Substitutions in a nanobody modelled against a stress-response A/B barrel protein

The starting design was a 112-residue nanobody (VHH) that sat with all three CDR loops and part of its framework against a stress-response A/B barrel domain-containing protein from Pseudomonadota. Nothing was measured in the laboratory: all structures and effects reported here were computed.

Target sequence: MRKASTAVFVASFAALAAAQAAPNVNMTVAETLKSELARMGPESFTSPDFKPGMVRHIVLFRYKDGTTEAQRAEIRQRFVALAEEARRGGQPYIVSIETGRQTSGEGVDRGFEEAFVVTFRSEGDRNYYVGTPIVTDPKFVDTAHQGFKEFVGPFLAQDNGVLVFDFAVDGGAEAH

Starting design: EVQLVESGGGLVQAGGSLRLSCVASGIIFEEHMIAWYRQPPGNERDWVATIFQGNAKDADSVKGRFTVSRDNAKNTLYLQMNSLEPEDTATYYCWDYTPFIWGQGTLVTVSS

Co-folded model of the target and the binder:
Amino acid sequence: MRKASTAVFVASFAALAAAQAAPNVNMTVAETLKSELARMGPESFTSPDFKPGMVRHIVLFRYKDGTTEAQRAEIRQRFVALAEEARRGGQPYIVSIETGRQTSGEGVDRGFEEAFVVTFRSEGDRNYYVGTPIVTDPKFVDTAHQGFKEFVGPFLAQDNGVLVFDFAVDGGAEAH
Amino acid sequence: EVQLVESGGGLVQAGGSLRLSCVASGIIFEEHMIAWYRQPPGNERDWVATIFQGNAKDADSVKGRFTVSRDNAKNTLYLQMNSLEPEDTATYYCWDYTPFIWGQGTLVTVSS
């Protein structure tokens, strides 16, 4: 009995290793995410347990001409409010939302005026927050974020009004 | 590369009806949320209606009068507007939630 169980584990190891072919180096991030979704289904792909670890979702805005300071303040207020208003199963899931105005003078900002850094505990939580075009099942998409997009859309520059950069935190240095 | 083109606007008397179309290209249409907005003269663009995966929602100001629908085979979003009022006069736009792309708009004028 003990030796037969050991042999099964060894065979399972070899099969798993053979199934882990190298990823296609030509796949975009979007294609990679769609492949993961197809393999796992939307419930698992948006689960808080899918790829746990801190994820930063960086959003840069450039506003259309004529957007007032009062409108900009409301945009900031509503975006930051998502930290409490965005819920999954009645519970907040966003770790934090940090915001700030552009202060770089280097000439490479591409006109972006405000930044928002949304922090999640997993890639699954990020996938639930972002939704379309990757996650299309409305049961697994955050409606508070969609409502915010409906509000902010009219204030963004038609060309180059949004830039998004997502990353899973995998390293960093601290001053000691 | 992504384009949204609205059509079907025009002049109509109060109480009348119009059907607007928004044709999308350059995307996998069924994966995108696309909404109707309107911009009354001298005002900002306001959300009107969205439908995605069979779930529709609309603004209170148009509830019961406007119906949003989509035909994924034709890459087209529709807005059926009934019982039109002069306050519905606006340029109507469609908007893609990602990548934040607007159409050029179609003008609806409702006369009393």
């Amino acid at each position: 009995m003990r030796k037969a169980s050991t042999a099964v584990f060894v065979a399972s190891f070899a099969a798993l290793a053979a199934a882990q072919a190298a990823p296609n180096v030509n796949m975009t991030v979007a294609e990679t995410l769609k492949s993961e979704l197809a393999r796992m289904g939307p419930e698992s792909f948006t689960s808080p347990d899918f790829k746990p670890g801190m994820v930063r979702h960086i959003v840069l805005f450039r506003y259309k001409d004529g957007t007032t300071e009062a409108q900009r303040a409301e945009i900031r207020q509503r975006f930051v409010a998502l930290a409490e208003e965005a819920r999954r199963g009645g519970q907040p899931y966003i770790v934090s939302i940090e915001t700030g105005r552009q202060t770089s003078g280097e000439g490479v900002d591409r006109g972006f005026e405000e930044a928002f850094v949304v922090t999640f505990r997993s890639e699954g939580d990020r996938n639930y927050y972002v939704g379309t075009p990757i996650v299309t099942d409305p049961k697994f998409v955050d409606t508070a974020h969609q409502g915010f997009k409906e509000f902010v859309g009219p204030f963004l520059a038609q060309d180059n009004g949004v830039l998004v950069f997502d990353f899973a935190v995998d390293g960093g240095a601290e001053a000691h | 590369e992504v384009q949204l083109v609205e059509s079907g606007g025009g002049l109509v008397q109060a109480g009348g009806s119009l059907r607007l179309s928004c044709v999308a290209s350059g995307i996998i249409f069924e994966e995108h949320m696309i909404a109707w907005y309107r911009q009354p003269p001298g005002n900002e663009r306001d959300w009107v209606a969205t439908i995605f995966q069979g779930n529709a929602k609309d603004a209170d100001s148009v509830k019961g009068r406007f119906t949003v629908s989509r035909d994924n085979a034709k890459n087209t979003l529709y807005l059926q507007m009934n019982s039109l009022e002069p306050e519905d006069t606006a340029t109507y736009y469609c908007w893609d939630y990602t990548p934040f792309i607007w159409g050029q708009g179609t003008l609806v004028t409702v006369s009393s």

Residues were numbered sequentially along each chain, not by an antibody scheme. CDR1 and CDR2 lay mainly against the target loop spanning Thr132 to Pro138, while CDR3 and the framework covered the helical stretch from Gln146 to Pro154. Binder Glu31, Glu44 and Lys57 formed salt bridges with target Lys34, Lys64 and Glu150, respectively. Each variant was compared with its parent, the best design at that point.

The Trp95 to Asp variant, in CDR3, was predicted to be far less able to bind. The tryptophan had packed against target Lys149 and Gly153, and without it no reliable pose emerged. A small, charged side chain probably could not cover the helix surface that glycine leaves exposed. The parent was kept.

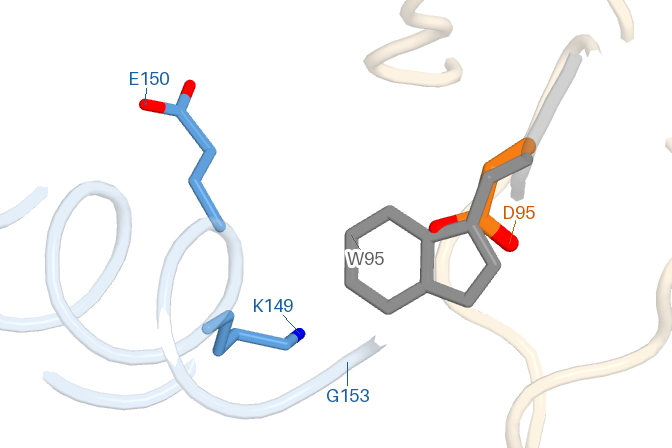
Trp95 to Asp, laid onto the parent's pose near Lys149, Glu150 and Gly153, with the old side chain gray, the new one orange and target residues blue. Throughout, dashed lines are the polar contacts of just the one model drawn; the text goes by what most predictions agree on, which may be fewer bonds.

For Phe52 to Thr, in CDR2, predicted binding was much lower. The ring had rested on target Thr132 and Thr136, whereas threonine only grazed Gln146. Binder Thr50 gained a hydrogen bond to target Glu150, but binder Tyr97 and Thr98 lost theirs to Lys149, suggesting that the disturbance reached CDR3. Phe52 was retained.

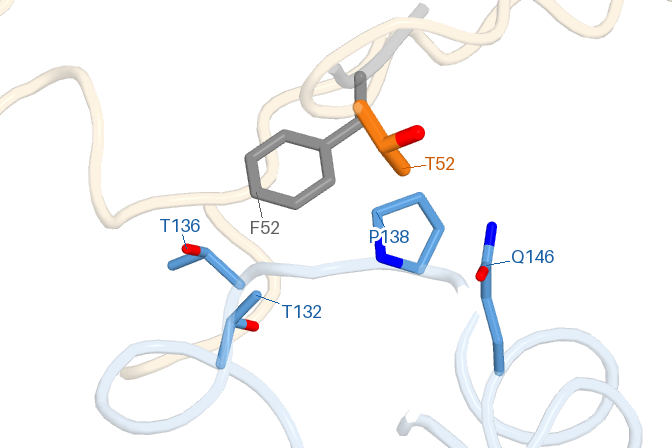
Phe52 to Thr, with target Thr132, Thr136, Pro138 and Gln146.

Once Thr98 to Asp and Pro99 to Leu were introduced in CDR3, the design became a tighter binder in the prediction. Thr98 had packed on target Pro133 and hydrogen-bonded to Lys149. Aspartate kept the packing, formed a salt bridge with Lys149, and both touched and hydrogen-bonded to Thr132. Neither residue at position 99 made lasting contact, although removing proline may have freed the backbone. The pair, whose contributions were not separated, was carried forward.

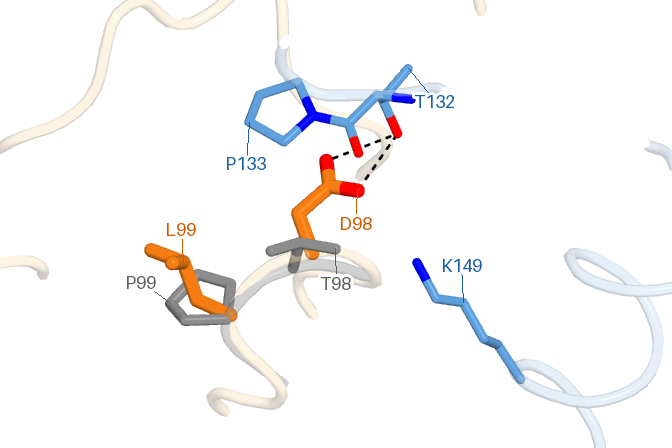
Thr98 to Asp and Pro99 to Leu, with target Thr132, Pro133 and Lys149.

Phe52 to Asn amounted to a neutral change in computed binding. Asparagine gave up the ring's contacts with target Thr132 and Thr136 and packed on Pro138 instead. An aromatic ring was therefore not essential, and staying against the target loop may have been enough. The parent was unchanged.

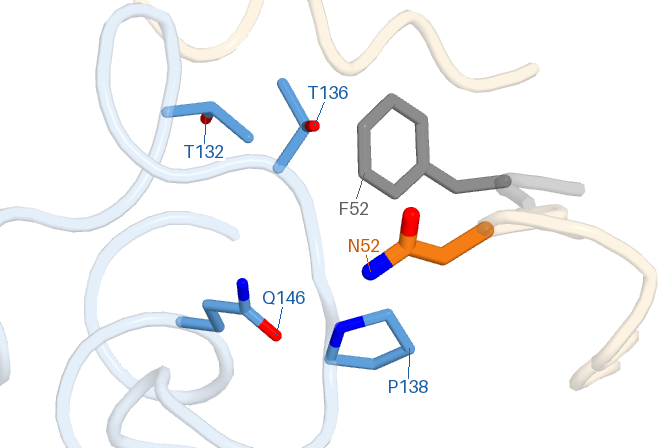
Phe52 to Asn, with target Thr132, Thr136, Pro138 and Gln146.

The predicted consequence of Trp95 to Tyr for complex formation was a large loss. Tyrosine still covered target Gly153 but no longer packed on Lys149. Binder Gln53 gained a hydrogen bond to the target Thr136 backbone, yet CDR1 lost contacts, including the salt bridge from Glu31 to target Lys34. With aspartate, this suggested that the full indole was needed to span both helix residues. Trp95 stayed.

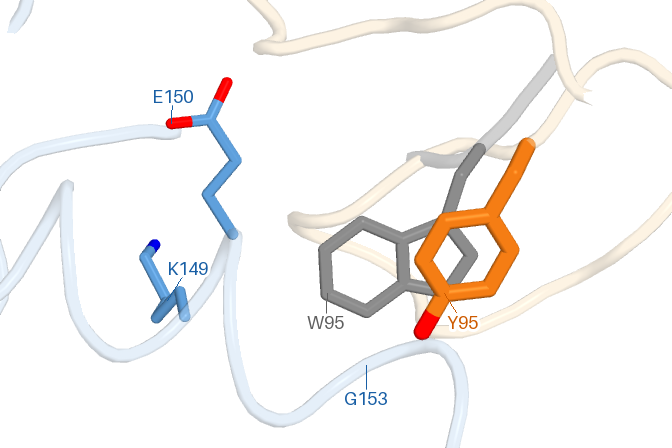
Trp95 to Tyr, with target Lys149, Glu150 and Gly153.

In a word, the predicted outcome of Gly54 to Asp, in CDR2, was better. Neither residue held a contact with the target. However, binder Phe52 gained packing on target Pro138 and Val141, and framework Tyr37 on Glu150. Replacing a flexible glycine may have settled the loop, an indirect effect that the contacts could not establish. This variant became the parent.

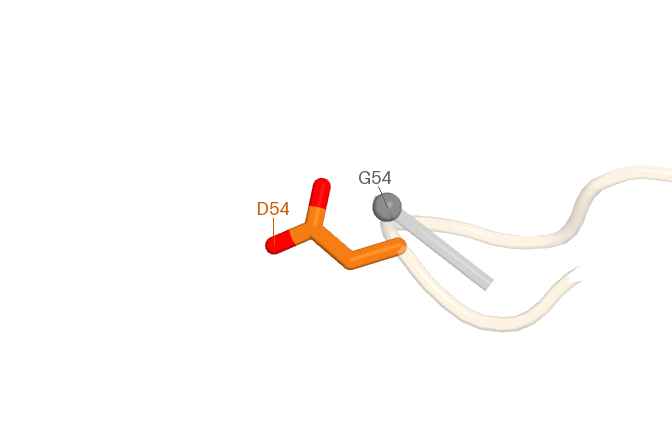
Gly54 to Asp, with no target residue near enough to be drawn.

The Tyr97 to Asn variant, in CDR3, was expected to be about as able to bind as its parent. Tyrosine had packed on target Lys149 and Glu150, with a hydrogen bond to Glu150 and another from its backbone to Lys149. Asparagine preserved both Lys149 interactions and hydrogen-bonded to Gln146 and the Glu150 backbone. These bonds may have offset reduced packing, including losses at binder Met33 and Tyr37. The substitution was not adopted.

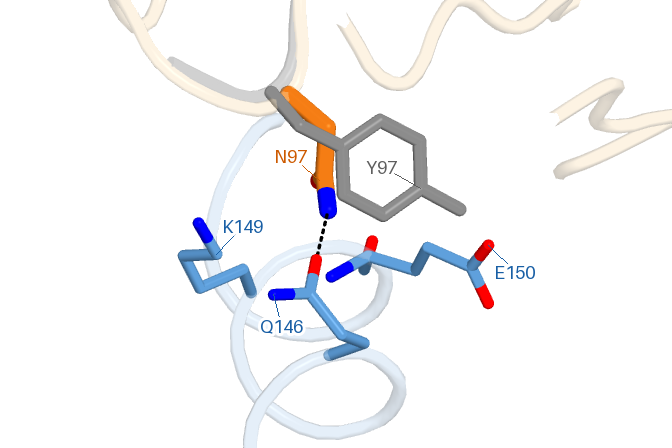
Tyr97 to Asn, with target Gln146, Lys149 and Glu150.

For Met33 to Trp in CDR1, combined with Tyr97 to Lys, modelled binding was lower. Tryptophan packed on target Thr132 and Gln146, as methionine had. Lysine kept the backbone bond to target Lys149, hydrogen-bonded to Gln146 and formed a salt bridge with Glu150, while binder Phe52 lost touch with target Val141. These mostly favorable-looking contacts did not explain the decline, and neither substitution could be blamed alone. Both were dropped.

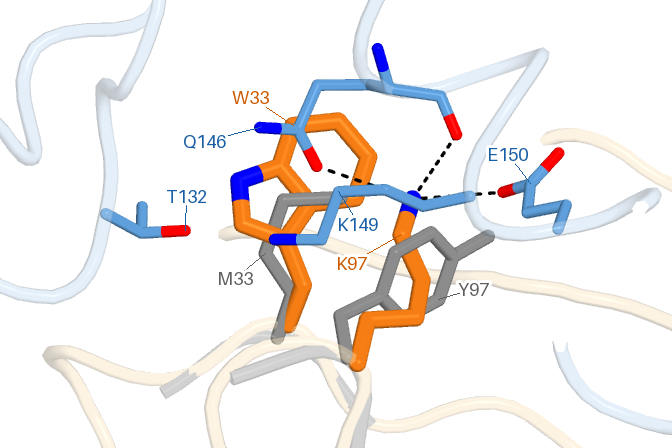
Met33 to Trp and Tyr97 to Lys, with target Thr132, Gln146, Lys149 and Glu150.

With Asn55 to Leu introduced in CDR2, the nanobody was predicted to bind more tightly. Asparagine had only brushed target Pro138, whereas leucine packed against it. A nonpolar side chain plausibly suited the proline ring better than an amide did. Leu55 was carried forward.

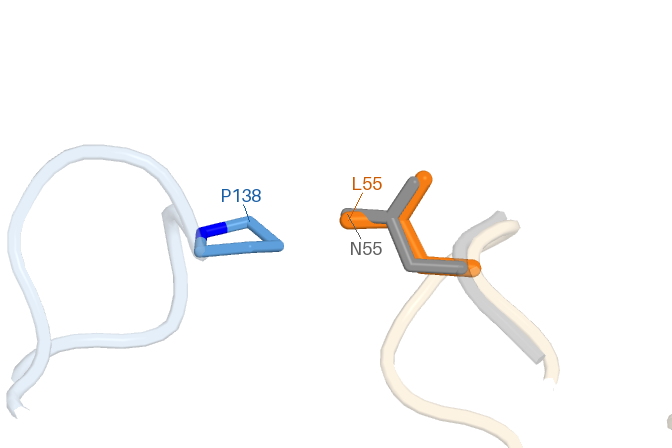
Asn55 to Leu, with target Pro138.

Glu31 to His, in CDR1, represented a large predicted setback. Histidine remained against target Thr136 but lost the salt bridge with Lys34 and the packing on Pro133. Binder Met33, Trp47 and Phe52 also lost contacts, despite gains at Gln53 and Trp102. The negative charge had probably anchored this edge of the interface, and Glu31 was kept.

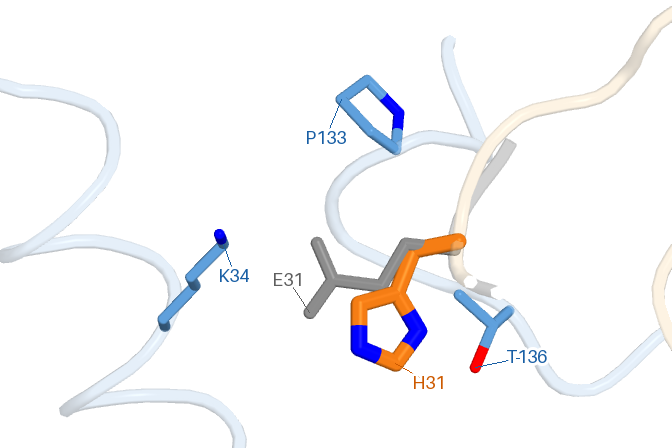
Glu31 to His, with target Lys34, Pro133 and Thr136.

Phe52 to Thr, repeated on the current parent, brought a large loss in predicted complex formation. The ring by now packed on target Thr132, Thr136, Pro138, Val141 and Gln146, and threonine held none of these contacts. Binder Gln53 and Asp54 rearranged against the target loop, evidently without compensating. Unlike asparagine, the short, branched threonine found no firm packing in either background. The parent was retained.

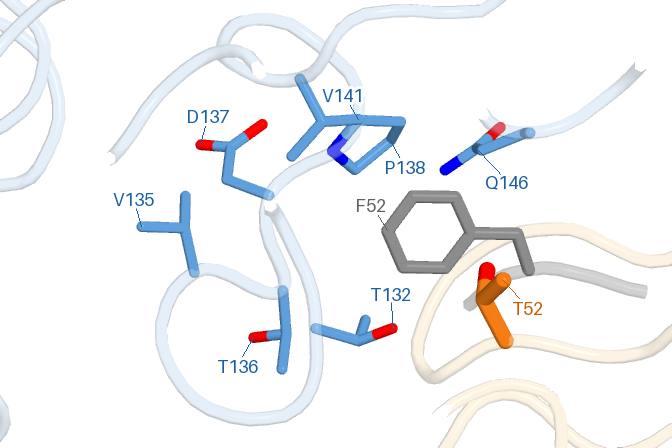
Phe52 to Thr, with surrounding target residues including Thr132, Thr136, Pro138, Val141 and Gln146.

Put briefly, Tyr97 to Trp was computed to be far worse. Tryptophan packed on target Gln146, Lys149 and Glu150 but lost both the hydrogen bond to Glu150 and the backbone bond to Lys149. Since the smaller asparagine had kept that backbone bond, the bulky indole may have displaced the main chain. The variant was discarded.

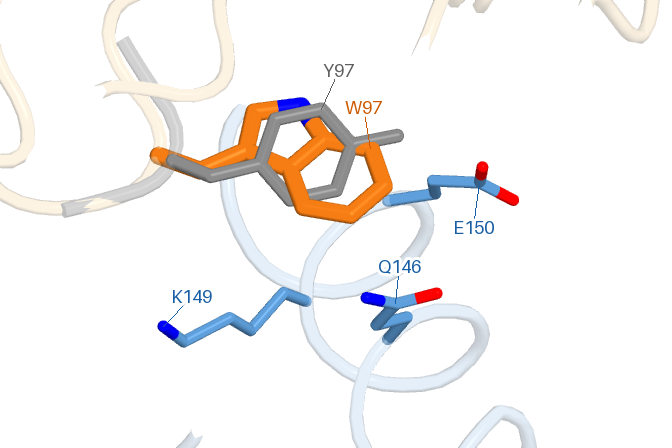
Tyr97 to Trp, with target Gln146, Lys149 and Glu150.

The variant combining Gln53 to Gly and Asp58 to Tyr, both in CDR2, was predicted to be much less able to bind. Glutamine had hydrogen-bonded to the target Thr136 backbone and packed on Pro138, while glycine made only marginal contact with Thr136. Position 58 had no stable contact before or after, and binder Glu31 and Phe52 each lost some packing. Removing the glutamine was the more visible cause, but it was not tested alone. Neither substitution was kept.

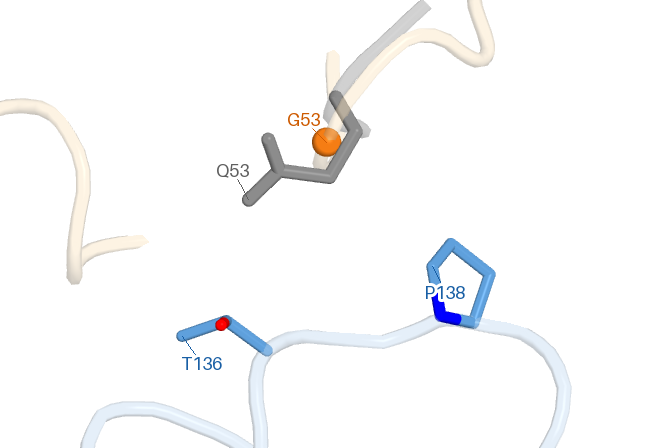
Gln53 to Gly, with target Thr136 and Pro138.

For Lys57 to Arg in CDR2, together with Tyr97 to Met, predicted binding was higher. Lys57 no longer held its original salt bridge with target Glu150, and the longer arginine restored it. Methionine gave up tyrosine's hydrogen bond to Glu150 but kept the backbone bond to Lys149 and packed along Gln146, Lys149 and Glu150. Binder Thr50 also gained a hydrogen bond to Glu150. A flexible side chain at 97 may have left room for these new partners of the glutamate, although only the pair could be credited. It became the parent.

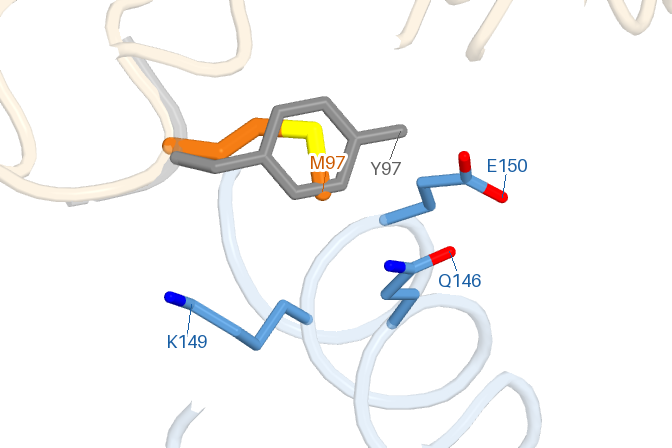
Tyr97 to Met, with target Gln146, Lys149 and Glu150.

Once Asp98 to Val was introduced, the design was modelled as neither a tighter nor a weaker binder. Valine still packed on target Thr132 and Pro133 but lost the hydrogen bond to Thr132 and the salt bridge with Lys149, while binder Glu31 regained contact with target Pro133. Packing thus appeared sufficient here, which cautioned against attributing the earlier gain to the salt bridge. Asp98 remained.

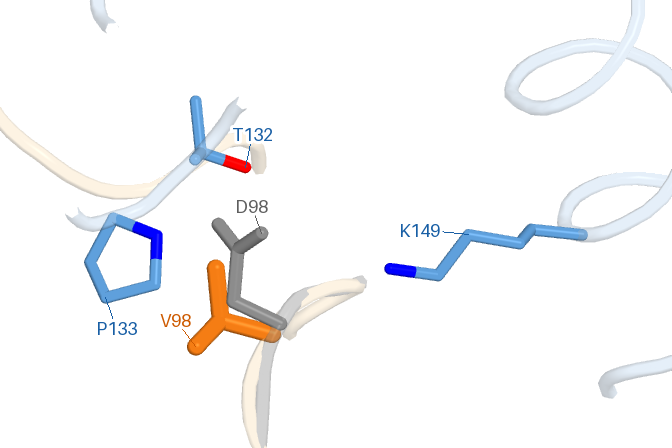
Asp98 to Val, with target Thr132, Pro133 and Lys149.

The best design carried Gly54 to Asp, Asn55 to Leu, Lys57 to Arg, Tyr97 to Met, Thr98 to Asp and Pro99 to Leu. It was predicted to bind far better than the starting design, and its interface was modelled with confidence.

Final design: EVQLVESGGGLVQAGGSLRLSCVASGIIFEEHMIAWYRQPPGNERDWVATIFQDLARDADSVKGRFTVSRDNAKNTLYLQMNSLEPEDTATYYCWDMDLFIWGQGTLVTVSS

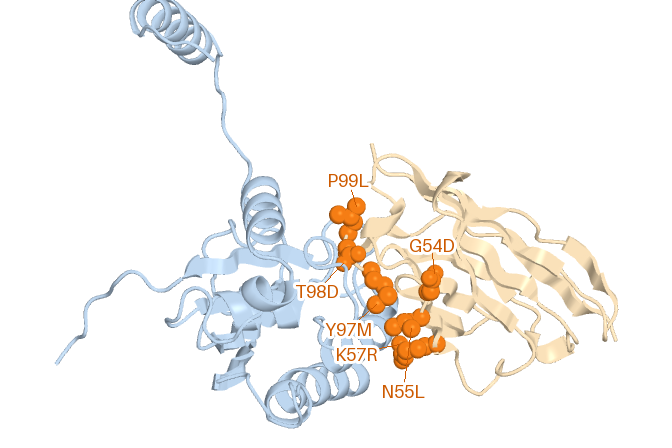
The final complex, with the target pale blue, the binder pale orange and the side chains that differ from the start as orange spheres.

Overall, the predictions favored a binder that gripped both the target helix and the neighboring loop. On the helix, they favored tryptophan at binder position 95 across target Lys149 and Gly153, and a residue at 97 that preserved the backbone bond to Lys149. Methionine there, paired with Arg57 reaching target Glu150, did best. The framework and Phe100, never varied, supplied further packing around target Pro154 and Leu156.

On the loop side, the predictions favored an acidic residue at binder position 31 facing target Lys34, phenylalanine at 52 (asparagine was tolerated earlier), leucine at 55 against target Pro138 and aspartate rather than glycine at 54. Glutamine at 53 appeared worth keeping, and position 98, alongside Leu99, accepted aspartate or valine against target Thr132 and Pro133. They disfavored smaller residues at 95, threonine at 52, histidine at 31, tryptophan at 97, and the pairs Trp33 with Lys97 and Gly53 with Tyr58. An added salt bridge did not by itself ensure better predicted binding.